A methionine sat in a surface loop of the target, a bacterial ChrR-like cupin domain-containing protein, offering a flexible, greasy side chain among loops rich in proline. A nanobody against this site was changed round by round, with each variant compared against the current lead. Nothing here was measured in an experiment: the structures and the effects on binding were all computed.

Target sequence: MKEGWFVGDFEPTAYRTPAAEVCFKHHAKGEAWATHYHAMATEINLVVRGTMRANGQEFREGDIFVVDPGEVIAPEFLSDCELVVVKVPSLPGDKYPA

Starting nanobody: EVQLVESGGGLVQPGGSLRLSCAASGVTFSDYGMGWFRQAPGKGREFVATHRDLFGIVRTNYADSVKGRFTISRDNAGNSVYLQMNSLRAEDTAVYYCLFARLTPLPPGEERFYWGQGTQVTVSS

Modelled complex:
């Protein structure tokens, strides 16, 4: 699986579907984040472990935040973080530099 | 062959309106979501608006800079997407590109993304 993505319209995958894209991601404390946005996909983030800040708001274990199409975020990882990310629909390449 | 043809650009005074059109051929129109992007001189490409129909649920989204002024719409019969631009400002000056993005499984011979070649919008006194 590439970069933690295990469901979606790509190969390799555990389950191929255009409906949704799911990954598990690890981010180190203070990790640099290139700003980007999605044109079509709604991105849903579950913080599994750690504390982060995005869009002026702090999120910790069990918190969920949503990024709408076209929304630019600048996440800040206040600790090592683990996230589950869901994107609807699965559209590889729907990521643009801000 | 798939083609996207933008039209409707031009020169307009601040406060004016324009309607951009993007006509598609060679694709199954209902399988694609649609969007508009723009690129001003010396800047990167910027998201403007998107229209998608996924599982029978229609959603539109807009960049904050255009909310309340721009409206994306879709004409399935004419295989076209439109961008109505009202209350235009100098900062809206850019080349506008339409985007079609595949929302369903990709058959042979089609691409996930199709971009138009762009239409110039200039907002100037």

Residues were numbered sequentially along each chain, with no antibody scheme. In the starting model, the nanobody's framework residues Phe37 and Phe47 lay against the target's Tyr37, while its CDR2 and CDR3 loops reached the methionine, Met40, and the stretch from Val88 to Asp94.

The first round tried Phe100→Tyr in CDR3, and predicted affinity fell. The phenylalanine had no lasting contact with the target, and the variant could not be placed reliably, so the contacts left the cost of the added hydroxyl unexplained.

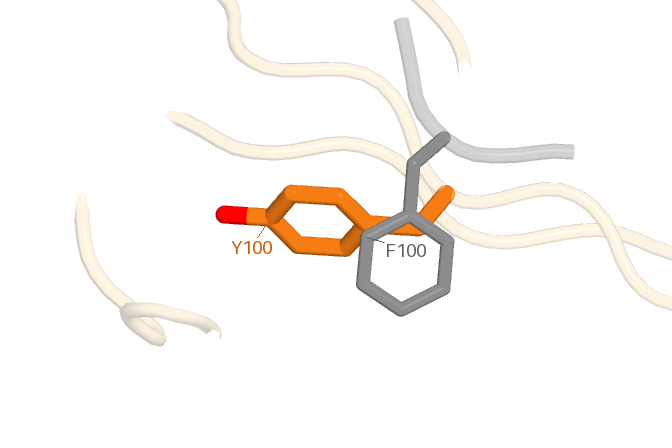
Phe100→Tyr, with the old side chain gray and the new one orange; target residues, blue in these close-ups, were too distant to draw here. Dashes in these pictures mark polar contacts in a single prediction; a bond that most other predictions lack is treated as absent in the text.

Leu54→Thr + Arg112→Thr + Phe113→Val came out far behind in the prediction. Leu54 had rested on the target's Val88 and Pro89, Arg112 had formed a salt bridge with its Asp9, and Phe113 had covered its Leu91 through Asp94. No convincing binding mode emerged. Smaller side chains probably removed too much support, though no single change could be blamed.

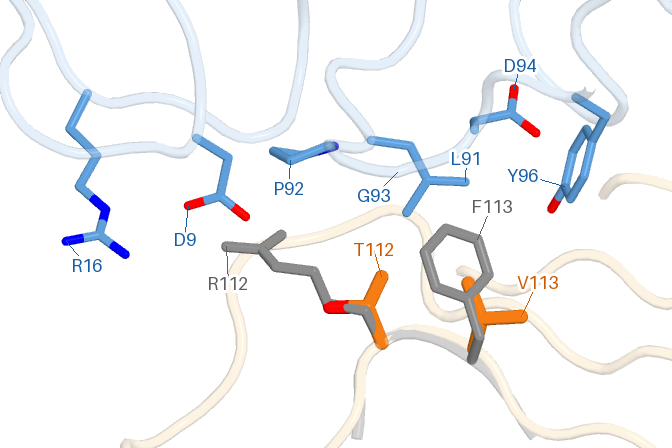
Phe113→Val and Arg112→Thr, laid onto the earlier design's pose, near target Asp9, Arg16 and Leu91 through Asp94.

Predicted affinity also fell with Arg52→Val + Arg102→Ile + Thr104→Arg. Arg52 had hydrogen-bonded to the target's Thr42 and to the backbone of its Met40 and Val88, while the other two residues only grazed the target. The variant's position was uncertain, and the three effects could not be separated.

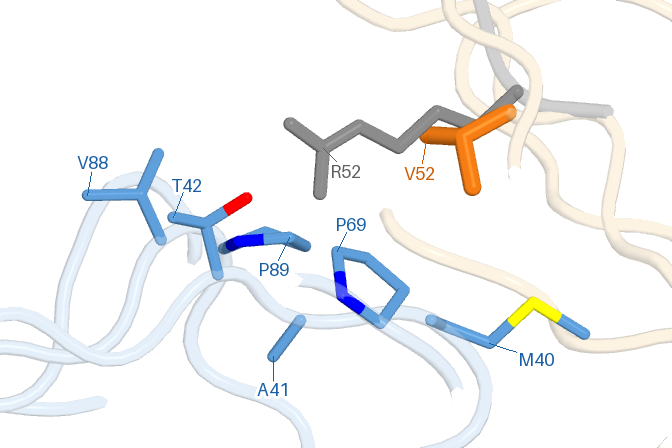
Arg52→Val beside target Met40, Thr42 and Val88.

With Gly33→Ser + Leu99→Phe + Phe113→Arg, predicted affinity fell sharply. Gly33 and Leu99 had only brushed the target, whereas Phe113 had lain along its loop around Pro92. Trading that ring for a charge was a plausible cause, but it was not tested alone, and the model gave no dependable complex.

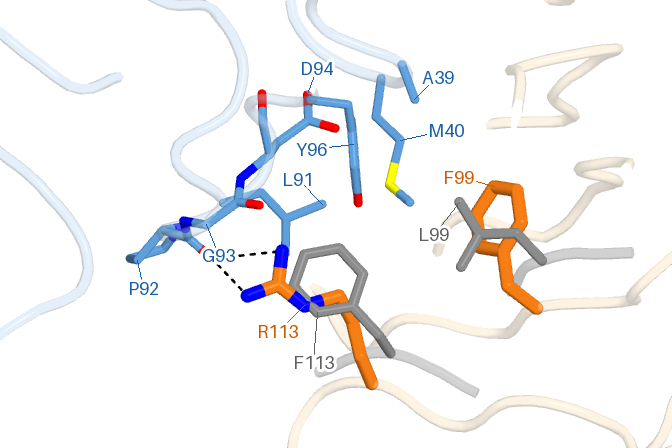
Phe113→Arg and Leu99→Phe with target Ala39, Met40, Leu91 through Asp94, and Tyr96.

Arg52→Asn, on its own, finished far behind in the prediction. Asparagine is polar but much shorter than arginine, so it may have failed to reach the same target partners while still being costly to bury. With no trustworthy placement of the variant, that remained a guess.

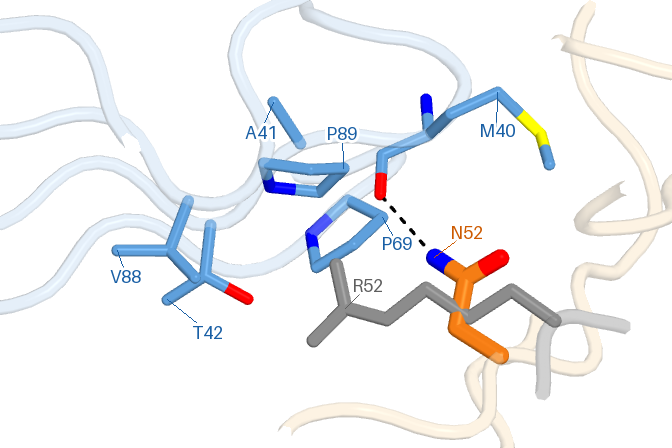
Arg52→Asn near target Met40, Thr42 and Val88.

The next round tested Arg112→Thr alone, and predicted affinity fell. The salt bridge to the target's Asp9 and the packing on its Pro92 gave way to a faint touch on its Leu91. A salt bridge appeared elsewhere, between nanobody Arg59 and target Asp68, but apparently did not repay the loss.

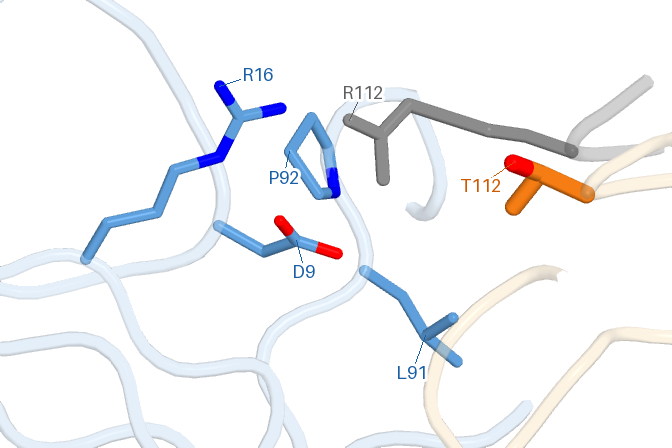
Arg112→Thr with target Asp9, Arg16, Leu91 and Pro92.

Gly33→Leu in CDR1 left predicted affinity about level. Leucine settled against the target's Met40, which glycine had hardly reached, and CDR3 packed more closely too, but nanobody Leu54 lost target Val88. The gains and losses may have cancelled. The starting design was still the current lead.

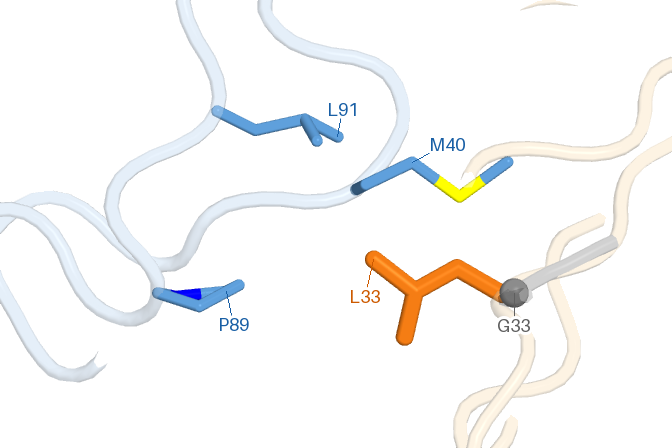
Gly33→Leu beside target Met40, Pro89 and Leu91.

Val58→Gly + Leu103→Val + Pro105→Leu came out ahead in the prediction and became the current lead. Where proline had met only the target's Pro18, Leu105 also spread across its Asp9, Arg16 and Thr17, and the neighboring nanobody Leu106 gained a backbone hydrogen bond to that arginine. Val103 fitted against target Pro89 and Leu91, replacing glancing contacts, while position 58 had no steady contact either way. A snugger CDR3 was the likely reason, although no change was isolated.

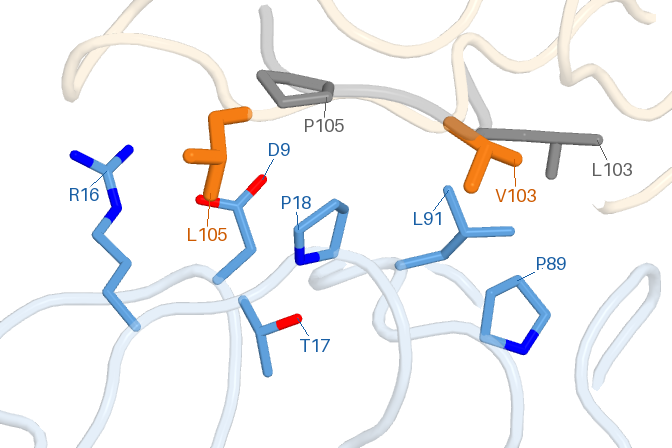
Pro105→Leu and Leu103→Val with target Asp9, Arg16, Thr17, Pro18, Pro89 and Leu91.

With Gly35→Val, predicted affinity rose, and the change was carried forward. Glycine had scarcely met the target's Met40, but valine pressed against both it and the adjacent Ala39. The nanobody's Phe113 now reached the methionine as well. A compact hydrophobic side chain seemed to fill space that glycine had left empty.

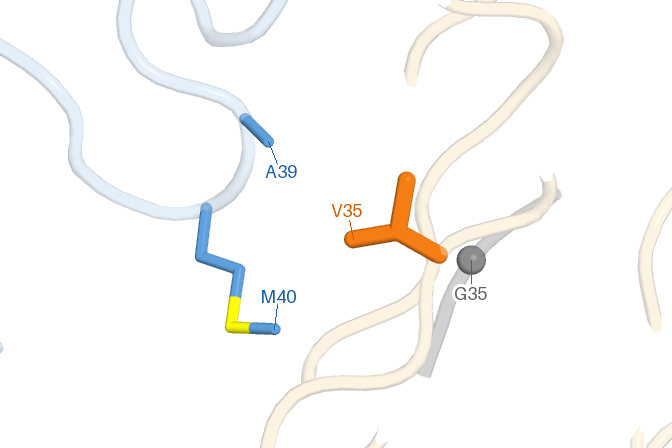
Gly35→Val next to target Ala39 and Met40.

Arg102→Ala fell far behind the current lead in the prediction. Both side chains merely skimmed the target's Leu91, so direct contact explained little. Elsewhere, nanobody Val35 and Leu99 lost their packing on target Met40, suggesting an indirect effect on how the loops sat in this design.

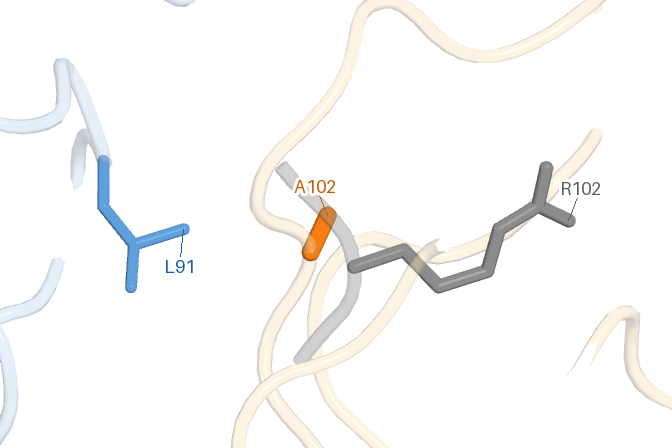
Arg102→Ala near target Leu91.

Leu54→Val + Ala101→Phe + Leu106→Trp brought a steep fall in predicted affinity. Leu54 had touched the target's Pro89, Ala101 had nestled against its Met40 and Leu91, and Leu106 had bonded through the backbone to its Arg16. A ring in place of alanine's methyl could have crowded the interface, but the changes came together and the variant had no reliable placement.

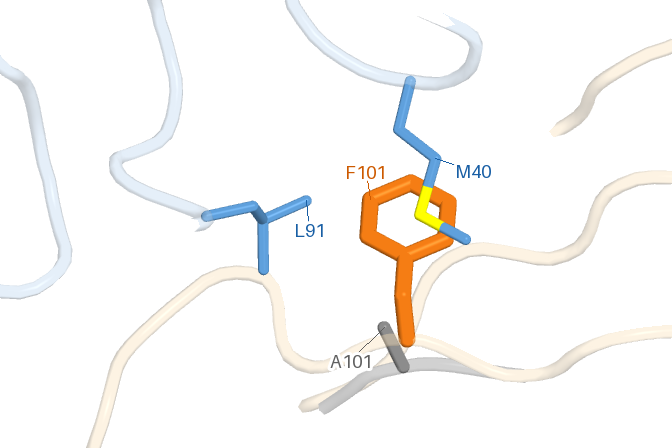
Ala101→Phe, laid onto the earlier design's pose, with target Met40 and Leu91.

Leu106→Phe came out behind in the prediction. Its backbone hydrogen bonding extended from target Arg16 to Asp9, yet the ring added no packing of its own. Nanobody Leu99, Val103 and Leu105 each gave up some contact, so the extra bulk may have unsettled CDR3.

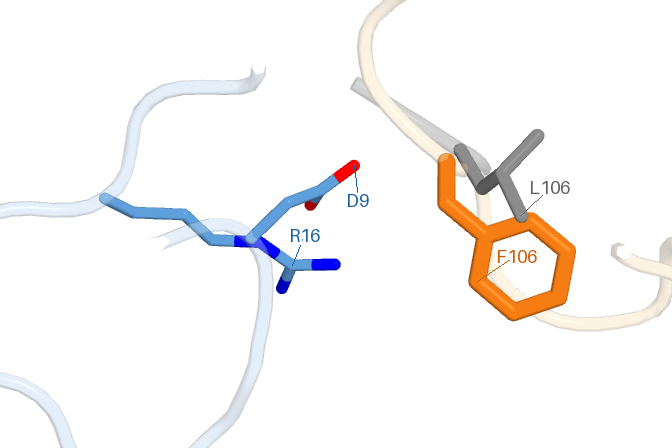
Leu106→Phe beside target Asp9 and Arg16.

Predicted affinity fell a long way with Arg112→Tyr. Tyrosine kept the packing on the target's Leu91 and Pro92, but offered its Asp9 a neutral hydrogen bond in place of a salt bridge. Nanobody Val35 and Leu99 also slipped off target Met40. Together with the threonine result, this suggested that the positive charge mattered here.

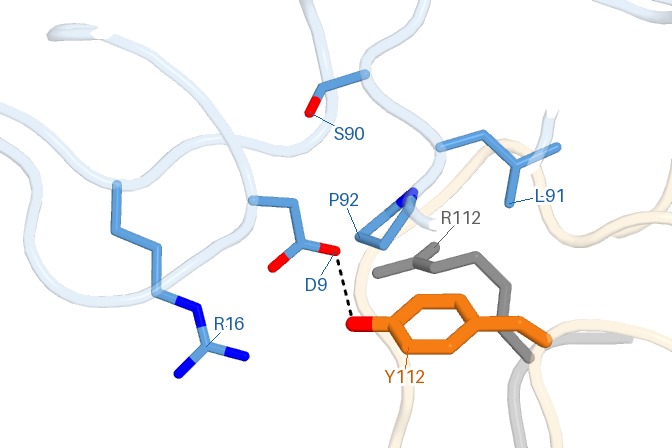
Arg112→Tyr with target Asp9, Arg16, Leu91 and Pro92.

Arg52→Val, now by itself, came out ahead in the prediction and joined the current lead. Valine surrendered arginine's hydrogen bonds but stayed against the target's Met40, and nanobody Asn61 went from packing on target Pro69 to bonding with its backbone. Those arginine bonds may not have been worth burying a charge beside the methionine. A nonpolar side chain would avoid that penalty better than asparagine, though both earlier tests at this position were made on the starting design.

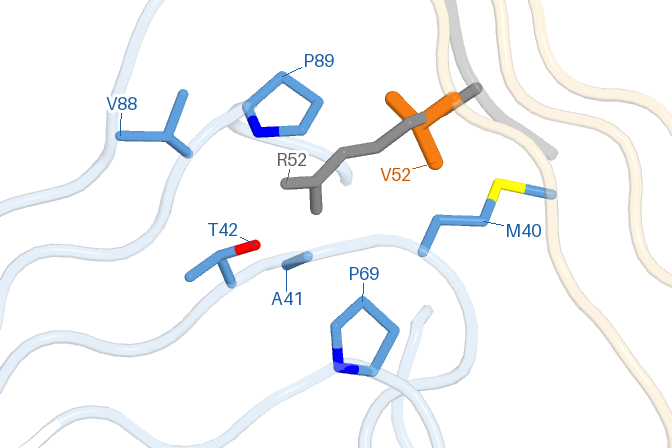
Arg52→Val among target Met40, Thr42, Pro69 and Val88.

Arg102→Ala was then repeated, and predicted affinity was essentially unchanged, so the current lead kept its arginine. The light touch on target Leu91 persisted, and this time the packing around target Met40 survived. The two backgrounds differed only at position 52, hinting that valine there made the interface more tolerant.

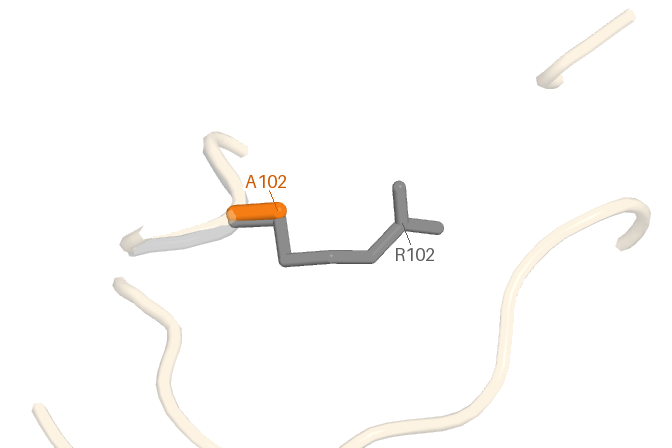
Arg102→Ala, with no target residue near enough to draw.

Phe100→Tyr also returned, and it finished behind in the prediction. Either ring only grazed the target's Met40. Nanobody Val52 gained contact with target Pro89 while nanobody Val103 lost target Pro18, an exchange that did not clearly explain the result.

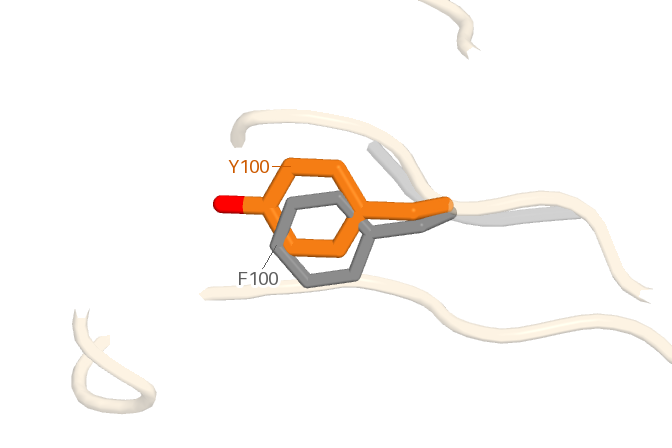
Phe100→Tyr, with no target residue within drawing range.

Under Leu99→Phe, predicted affinity fell. The ring lay on the target's Met40 just as leucine had, but nanobody Phe37 lost target Ala39, and nanobody Thr50 and Asn61 lost their packing and hydrogen bond, respectively, at target Pro69. Despite some new contacts elsewhere, the larger residue seemed to disturb the neighboring fit.

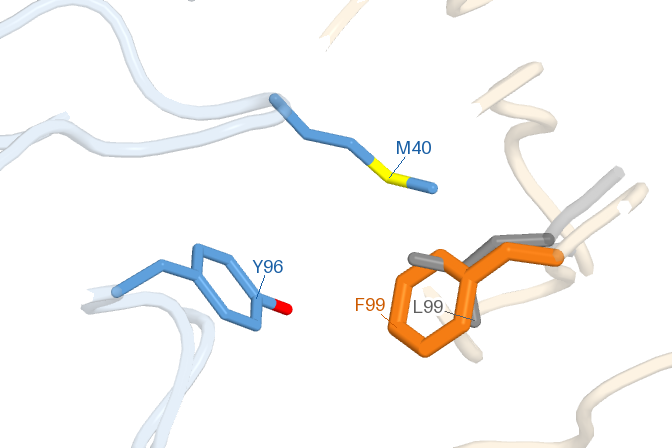
Leu99→Phe with target Met40 and Tyr96.

Gly33→Asp came out far behind in the prediction. Aspartate hardly reached the target's Met40, and the nanobody shifted, its Val103 leaving target Pro18 and Pro89 and its Thr50 leaving target Pro69. Since leucine had earlier been tolerated here, a charge in greasy surroundings was a likelier problem than size.

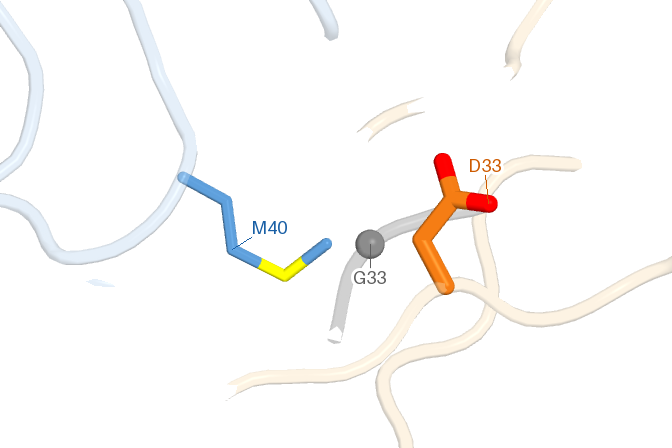
Gly33→Asp beside target Met40.

The best design overall came from round fourteen and carried Gly35→Val + Arg52→Val + Val58→Gly + Leu103→Val + Pro105→Leu. It stood far ahead of the start in the prediction, with moderate confidence in its modelled interface.

Final nanobody: EVQLVESGGGLVQPGGSLRLSCAASGVTFSDYGMVWFRQAPGKGREFVATHVDLFGIGRTNYADSVKGRFTISRDNAGNSVYLQMNSLRAEDTAVYYCLFARVTLLPPGEERFYWGQGTQVTVSS

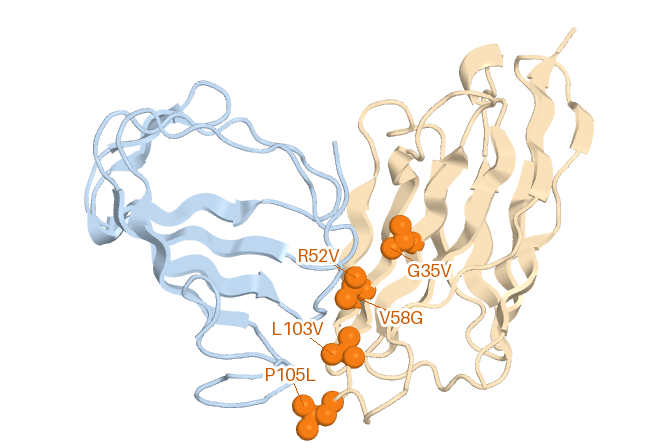
The whole final complex, with the target pale blue, the nanobody pale orange and the side chains that differ from the start as orange spheres.

The predictions favored surrounding the target's Met40 with modestly sized hydrophobic side chains, namely the nanobody's Val35, Val52, Leu99 and Ala101, with its Phe113 bridging to the target loop around Pro92. They also favored a design with aliphatic residues at 54, 103 and 105 against the target's Pro18 and Pro89 region, and arginine at 112 opposite target Asp9. The framework aromatics Phe37 and Phe47, and the bonds from nanobody Thr50, Asn61 and Leu106, completed the modelled interface. The things to avoid, by these predictions, were a negative charge at nanobody position 33, asparagine at 52, loss of the charge at 112, tyrosine at 100, and aromatic rings at 99 or 106, where leucine already fitted.